# A minibinder for a HicB family antitoxin

A tryptophan, with the largest ring system of any amino acid, marked this site on the target, a type II toxin-antitoxin system HicB family antitoxin from Adlercreutzia. It sat on a strand near two histidines, with acidic loops nearby.

Target sequence: MRFTYEALLCIDDEGVYHAHLPDIESCWASADSYGEVIDALAAILEEYLEATLAAGDEAPPAQYDHRVYEGFFPVLLCVHARECTSSDVVSAAEAARMLGVSRPRVTVLVQKGMLHGYREGRNLLVSLQSIYDRLRYYPRPTASVPSYEGPDDVDVLNAEPLFDLIHPSYESEDY

Starting binder, 65 residues: SEEAIENATRHFRKRFKSPENQEIINALAAARTAEEVEAAIERFKDRIGPGLLFFGVMLEYAYRQ

In silico complex, binder last:
């Protein structure tokens, strides 16, 4: 699932890039280059969203019209939050029913990295999203496949750099 | 949140160690509302560099949430 937030950036007198998300007060970073600060902020945002969604909370609403102080420039940061959470997992037995395979086969698929899963105590928990991703290419083999079509999320983008259309603020600062 | 503000304040105190910058950080960290942050930014507008302006803007948004 994609999440887009406006980031505000500046470059200090020592050439350090600073970036924060006005909509999420804990999401800020500093780095020695534009690419590094964007990558750091994206990682912080992804972690925040994964923790927020795992807690059963909604992602904060985004605004795109923040006040921009002189010397700052806005960019759009788009990330994808797909990490397995306790609310987004099913048992290995449920995964087997969804996939139309035996429970031992689910264990093998997780061991081979063909499903995303982890142990919680003695229980194997399987990412619901990884089950949906697999079903798109490996439908249930012989049983009638349930008529469930998950949301179309094939259009998944990894965190992408913001567009160069909002190009370096130092050029804007000349005017 | 108080924890986010304290973490950011600690970071900027470590980075901007001059007495002049510490005075600005102290004024910004003493603010309790977005309006007080804006007033502190205006008070120091002739001396505040981009790094501490970033800190002040971040605090302003934290109080508006």
């Amino acid at each position: 699932m994609r999440f887009t937030y406006e980031a505000l950036l500046c470059i200090d007198d020592e050439g350090v890039y600073h970036a924060h998300l006005p909509d999420i007060e804990s999401c800020w970073a500093s780095a020695d280059s534009y690419g590094e600060v964007i990558d750091a902020l994206a990682a912080i945002l992804e972690e925040y969203l994964e923790a927020t969604l795992a807690a059963g909370d909604e992602a904060p609403p985004a605004q795109y019209d923040h006040r921009v102080y002189e010397g700052f420039f806005p960019v759009l940061l788009c990330v994808h939050a797909r990490e397995c959470t306790s609310s987004d997992v099913v048992s290995a037995a449920e995964a087997a029913r969804m996939l139309g395979v035996s429970r031992p086969r689910v264990t093998v698929l997780v061991q081979k990295g063909m499903l995303h899963g982890y142990r919680e105590g003695r229980n194997l928990l399987v990412s619901l999203q990884s089950i949906y991703d697999r079903l798109r290419y490996y439908p249930r083999p012989t049983a009638s496949v349930p008529s469930y079509e998950g949301p179309d999320d094939v259009d998944v983008l990894n965190a992408e750099p913001l567009f160069d259309l909002i190009h370096p603020s130092y050029e804007s600062e000349d005017y | 949140s108080e924890e986010a503000i304290e973490n950011a304040t600690r970071h900027f105190r470590k980075r901007f160690k001059s007495p002049e910058n510490q005075e600005i950080i102290n004024a910004l960290a003493a603010a309790r509302t977005a309006e007080e942050v804006e007033a502190a930014i205006e008070r120091f507008k002739d001396r505040i560099g981009p790094g501490l302006l970033f800190f002040g803007v971040m605090l302003e948004y934290a109080y508006r949430q």

All structures and binding outcomes here were computed, and none was measured.

The binder's helix 1 lay against the target's Trp28 and His18, while its helix 4 covered His20, Tyr69 and Phe72. Each mutant was compared with the baseline, the best design up to that point.

## The aromatic contacts of the binder's helices

The first mutant changed isoleucine 41 to glutamine and tyrosine 61 to asparagine. The binder's Ile41, in helix 3, had grazed the target's Tyr69, while Tyr61, in helix 4, had rested on the target's His20, Pro22 and His66 and hydrogen-bonded to the Arg67 backbone. When we introduced the pair, we saw looser predicted binding. No reliable pose emerged, and the loss could not be assigned to either mutation.

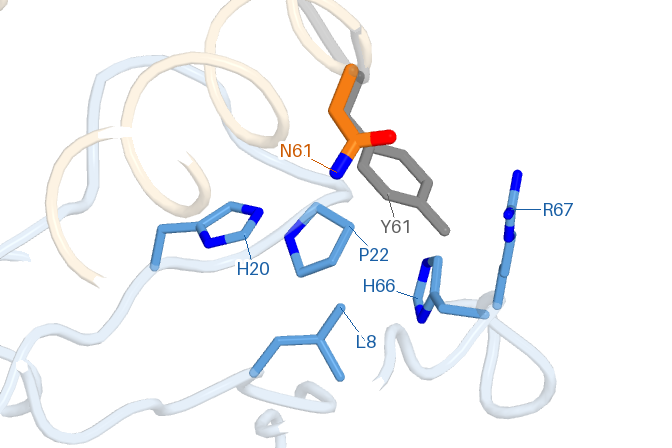
Tyrosine 61 to asparagine near the target's His20, Pro22, His66 and Arg67, with the old side chain gray, the new one orange and target residues blue. In every panel, a dashed line is a polar contact in that particular model; some don't hold up in repeat predictions, and the text doesn't count them.

Next came phenylalanine 12 to serine and phenylalanine 16 to leucine. The first ring had packed from helix 1 onto the target's His18, and the second, in a loop, had brushed its Asp12. These mutations were expected to lower affinity sharply. The complex could not be modelled with confidence, perhaps because the smaller side chains gave up packing at the interface or within the binder.

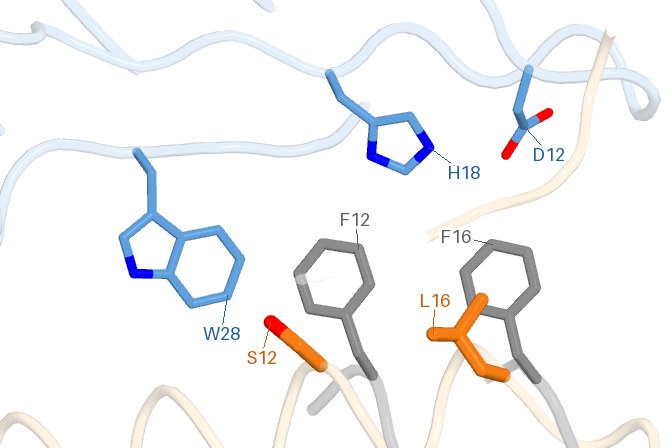
Phenylalanine 12 to serine and phenylalanine 16 to leucine, with the target's Asp12, His18 and Trp28.

Histidine 11 to tyrosine altered a helix 1 residue that lay on the target's Trp28. Once it was applied, predicted contact with the target strengthened. The tyrosine kept Trp28 and also reached the target's His18 and Ser30, so the larger ring probably covered the strands more fully. This mutant became the baseline.

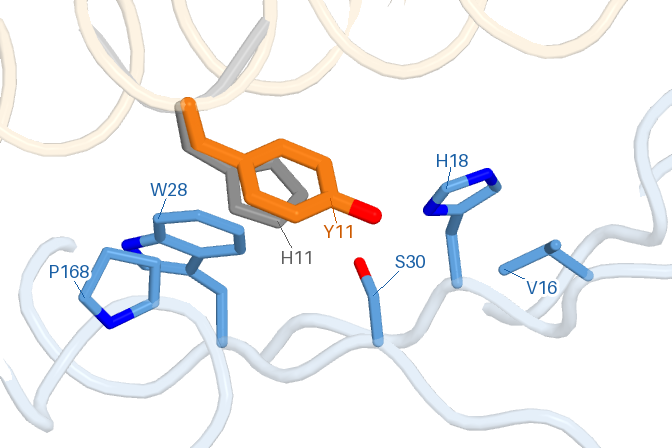
Histidine 11 to tyrosine, with the target's His18, Trp28 and Ser30.

Tyrosine 11 to glutamate was then paired with methionine 58 to alanine, in helix 4. Both old residues had touched the target's Trp28, with the methionine also lying on its His20. With these introduced, modelled binding was far looser. No dependable pose remained. The pair withdrew nonpolar cover from the tryptophan and put a charge beside it, a plausible cause, though their shares were unknown.

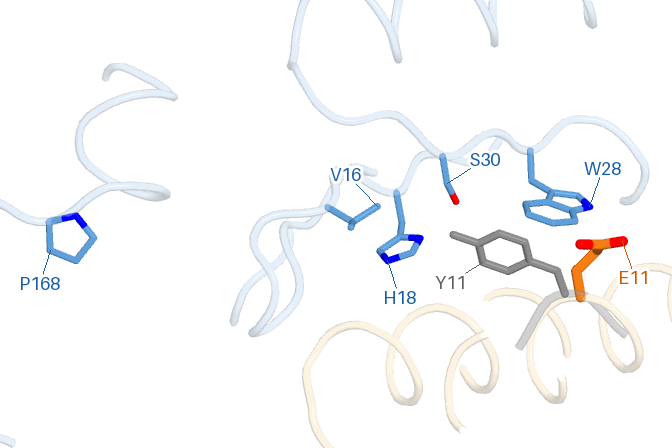
Tyrosine 11 to glutamate, with the target's His18, Trp28 and Ser30.

Leucine 53 to proline replaced a helix 4 side chain that leaned on the target's Phe72. This mutation was expected to reduce affinity greatly. The binder could not be placed confidently. Proline lacks the amide hydrogen that a helix uses for backbone bonding, so it may have distorted helix 4 as well as removing the leucine contact.

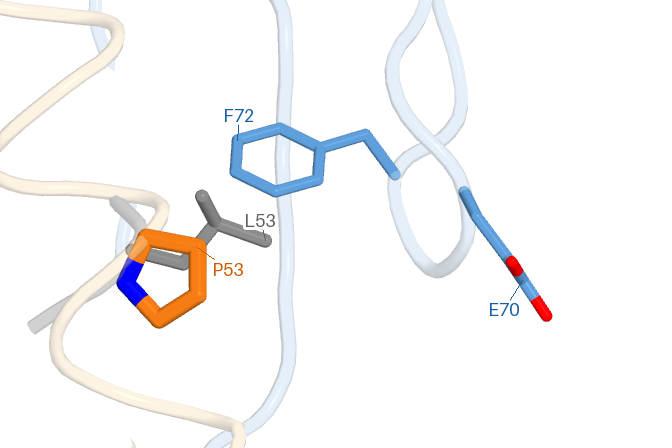
Leucine 53 to proline, with the target's Glu70 and Phe72.

Tyrosine 11 to proline exchanged the ring spanning the target's His18, Trp28 and Ser30. When it was applied, computed contact weakened greatly. Proline retained only Trp28. The binder's Phe12 and Phe54 now touched that tryptophan too, and its Gln65 bonded to the target's Pro22 backbone, but these gains evidently did not offset the lost ring and likely helix strain.

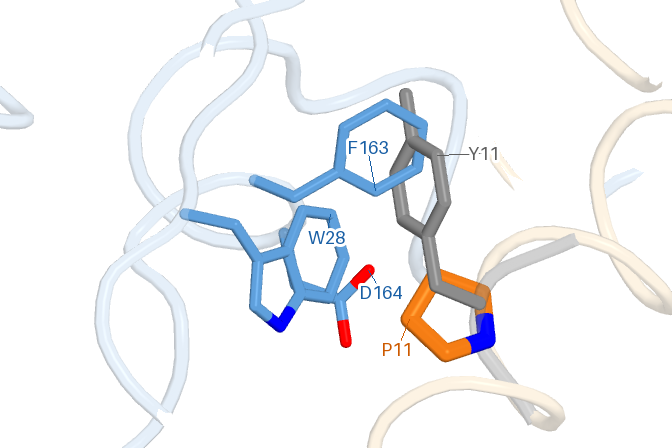
Tyrosine 11 to proline, with the target's Trp28, Phe163 and Asp164.

Another mutant combined alanine 4 to arginine with tyrosine 11 to phenylalanine. The alanine, early in helix 1, had touched the target's Glu25 and Ser26, and the tyrosine its His18, Trp28 and Ser30. On introducing both, we saw essentially steady predicted binding. Phenylalanine kept those partners and added Ala143 and Val145, arginine traded Glu25 for Thr142, and the binder's Ala62 also left Glu25. The ring therefore seemed to matter more than its hydroxyl, although the arginine could have masked a difference. The baseline stayed.

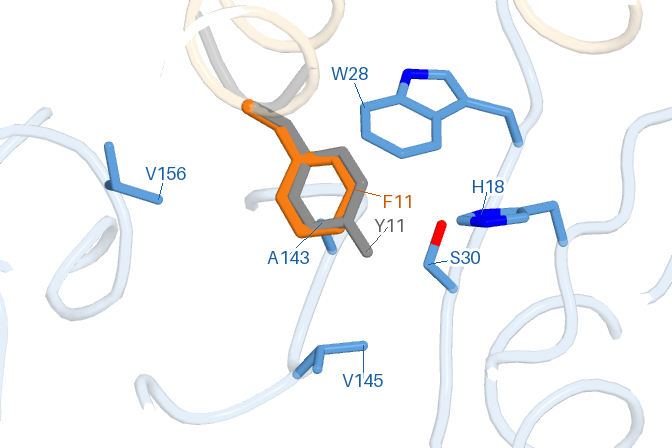
Tyrosine 11 to phenylalanine, with the target's His18, Trp28, Ser30, Ala143 and Val145.

## Helix 4 at the acidic loop and the strands

Proline 50 to lysine changed a helix 4 residue resting on the target's Asp12 and Asp13. This mutation was expected to raise affinity. Lysine packed against Asp12 alone, and the binder's Gln65 gained a hydrogen bond to the target's Pro22 backbone. A positive charge plausibly suited this acidic patch, although no salt bridge from the lysine was seen. Lys50 joined Tyr11 in the baseline.

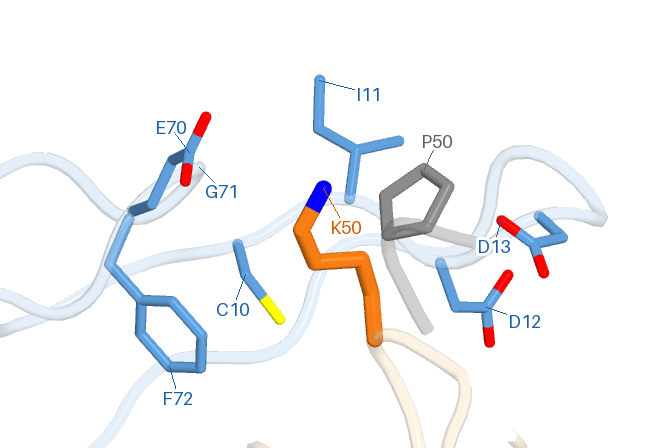
Proline 50 to lysine, with the target's Asp12, Asp13, Gly71 and Phe72.

Glutamate 38 to threonine came with phenylalanine 54 to tyrosine. The glutamate, in helix 3, had only skimmed the target's Arg67 in this baseline, whereas the phenylalanine nestled among its Cys10, His18, Ala19, His20 and Phe72. When both were applied, predicted contact weakened drastically. No trustworthy pose was found. A hydroxyl may have been hard to accommodate in that pocket, but the missing glutamate could also have contributed.

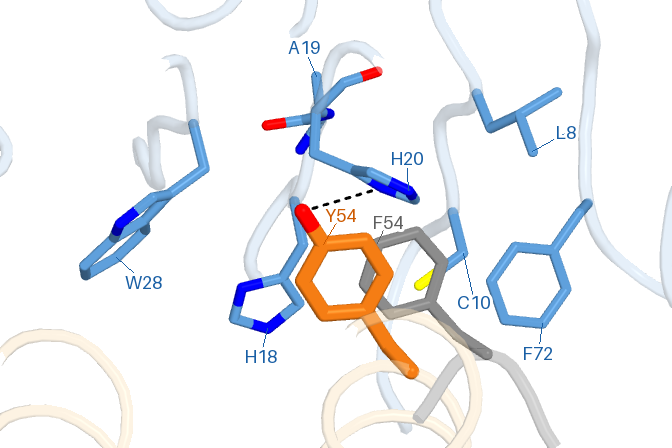
Phenylalanine 54 to tyrosine, with the target's Cys10, His18, Ala19, His20 and Phe72.

## Helix 1 and the rim of the site

Asparagine 7 to glutamine lengthened a binder side chain that just reached the target's Trp28. When we introduced it, we saw looser computed binding. Glutamine touched Trp28 just as lightly, while the binder's distant Lys50 lost the target's Asp12. The local contacts did not explain the result.

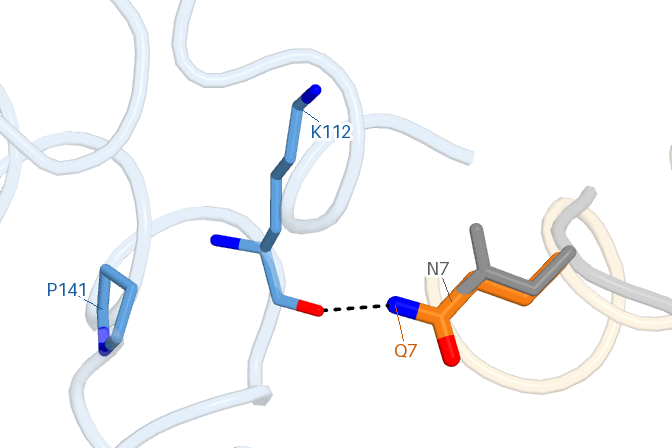
Asparagine 7 to glutamine, with the target's Lys112 and Pro141.

Alanine 8 to valine was combined with phenylalanine 16 to arginine. The alanine had sat against the target's Trp28, and the phenylalanine had grazed its Asp12. The pair was expected to lower affinity steeply. The binder shifted, leaving valine without a stable partner and arginine faintly touching the target's Glu14. Some contacts formed elsewhere, but the binder's Tyr11 lost His18 and Ser30. Branched valine may have crowded the tryptophan, or the loop may have needed its phenylalanine.

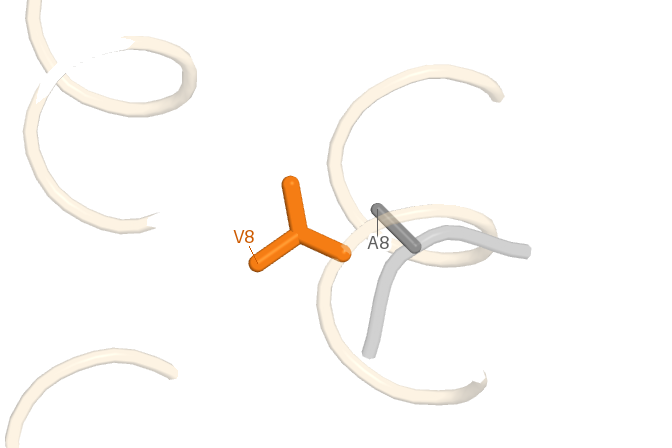
Alanine 8 to valine, with no target residue near enough to draw.

Tyrosine 11 to leucine put an aliphatic side chain where the ring had met the target's His18, Trp28 and Ser30. Once it was applied, modelled contact became much weaker. The pose moved and leucine held only Trp28, which the binder's Phe54 now touched as well. Leucine is nonpolar and favors helices, so the missing feature was probably a broad aromatic face.

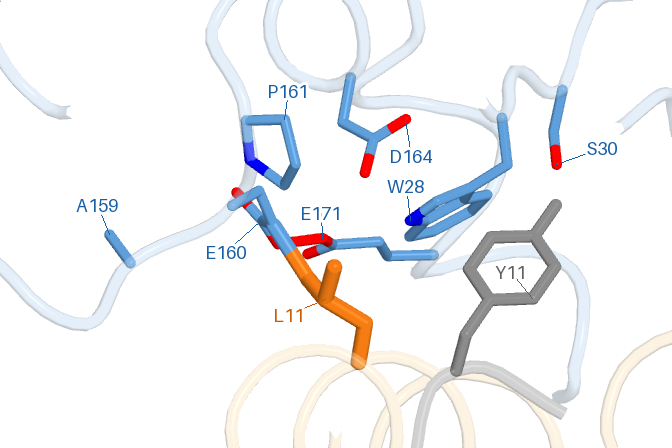
Tyrosine 11 to leucine, with the target's Trp28, Ser30 and Asp164.

Asparagine 7 to glutamine returned alongside tyrosine 61 to serine. The asparagine had brushed the target's Trp28, and the tyrosine had engaged its His20, Pro22, His66 and Arg67 backbone. With both introduced, we saw tighter predicted binding. Glutamine grazed the target's Pro168, and serine kept only Pro22. Since glutamine alone had been unfavorable, the gain presumably came from serine or the combination, though the contacts did not show why. Both mutations entered the baseline.

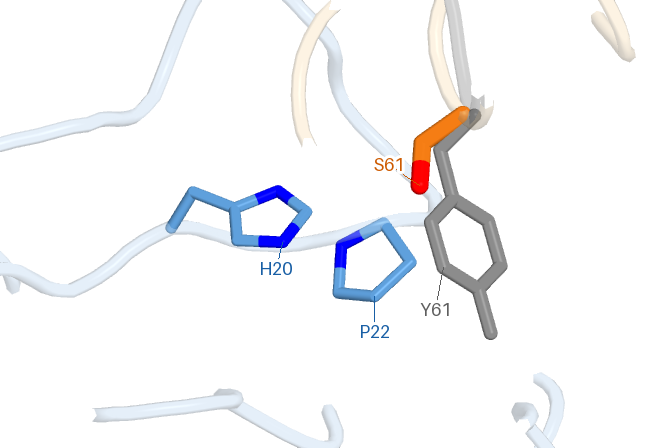
Tyrosine 61 to serine, with the target's His20 and Pro22.

Threonine 9 to valine altered a helix 1 position with no lasting target contact. This mutation was expected to leave affinity roughly intact. The pose shifted, but valine found no consistent partner either, probably explaining the small effect. The baseline kept threonine.

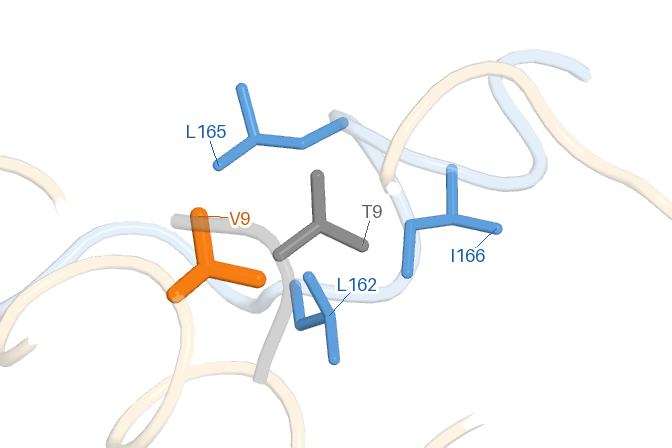
Threonine 9 to valine, with the target's Leu162, Leu165 and Ile166.

Glutamate 6 to arginine reversed the charge of another helix 1 residue lacking a regular partner. When it was applied, predicted contact persisted almost unchanged. Arginine likewise stayed clear of the target, suggesting that charge counted for little here, and it was not retained.

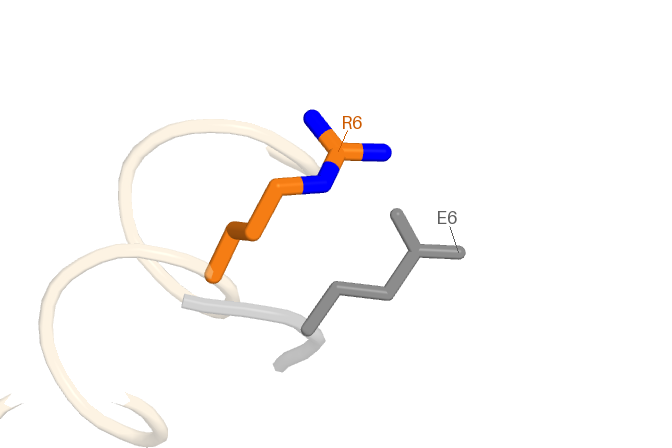
Glutamate 6 to arginine, with no target residue within drawing range.

## The binder's Lys14 and the target's Asp153

Lysine 14 to glutamine was paired with phenylalanine 54 to leucine. The lysine, in helix 1, had formed a salt bridge with the target's Asp153, and the phenylalanine had filled the pocket between its Cys10, His18, Ala19, His20 and Phe72. On introducing them, we saw much looser computed binding. Glutamine lost Asp153, while leucine kept the same neighbors. Elsewhere, the binder's Phe12 left His18, its Val57 left Phe72, and its Lys50 moved from Asp12 to Cys10. The lost charge pair, a less well filled pocket or both could have been responsible.

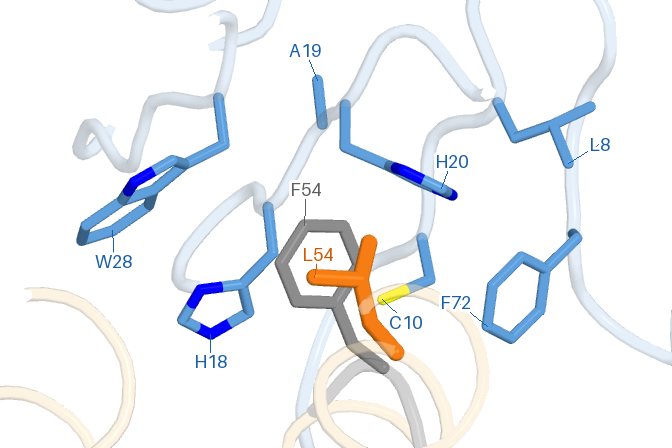
Phenylalanine 54 to leucine, with the target's Cys10, His18, Ala19, His20 and Phe72.

Lysine 14 to glutamate came with phenylalanine 16 to leucine, replacing the partner of the target's Asp153 and the ring beside its Asp12. These mutations were expected to cut affinity severely. No convincing pose resulted. Glutamate may have repelled Asp153, but the leucine had also appeared in an earlier unfavorable pair, so the cause remained open.

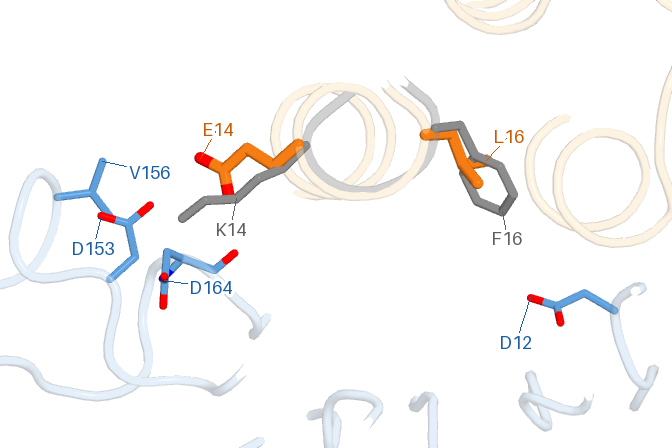
Lysine 14 to glutamate and phenylalanine 16 to leucine, with the target's Asp12 and Asp153.

## The interface as a whole

The best design carried asparagine 7 to glutamine, histidine 11 to tyrosine, proline 50 to lysine and tyrosine 61 to serine. It was predicted to bind far better than the starting design, with a confidently modelled interface.

Final binder: SEEAIEQATRYFRKRFKSPENQEIINALAAARTAEEVEAAIERFKDRIGKGLLFFGVMLESAYRQ

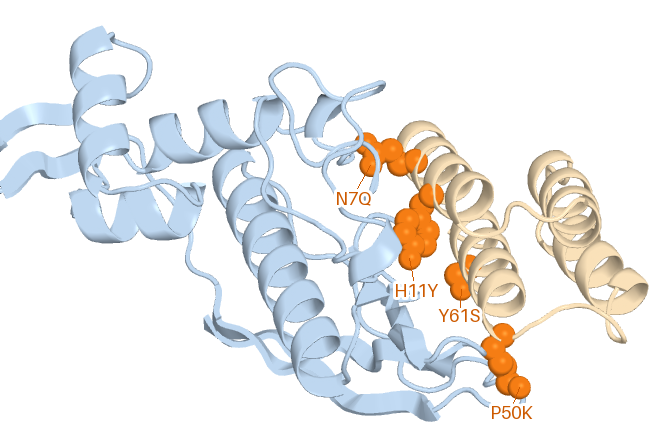
The final complex, with the target pale blue, the binder pale orange and the side chains that differ from the start as orange spheres.

The predictions favored a large aromatic ring at binder position 11 against the target's Trp28. In the final model that tyrosine's other partner was Leu165 rather than His18 and Ser30, making Trp28 the constant contact. The binder's Ala8 and Met58 also covered Trp28, Phe12 lay on His18, Phe54 filled the pocket beside His20, and Leu53 and Val57 covered Tyr69 and Phe72. Support for keeping Ala8, Phe12, Phe16, Phe54 and Met58 came from paired mutations, so their individual importance was uncertain.

Around this core, the favored design met acidic target residues with positive side chains: Lys50 by Asp12, Lys14 by Asp153, and Arg15 by Asp12 and Glu14. A small serine served at binder position 61, at least alongside Gln7, while positions 6 and 9 tolerated the changes tried. The predictions argued against proline at positions 11 and 53, against nonaromatic residues at 11 and, more tentatively, against giving up the positive charge at 14 or the phenylalanine at 54.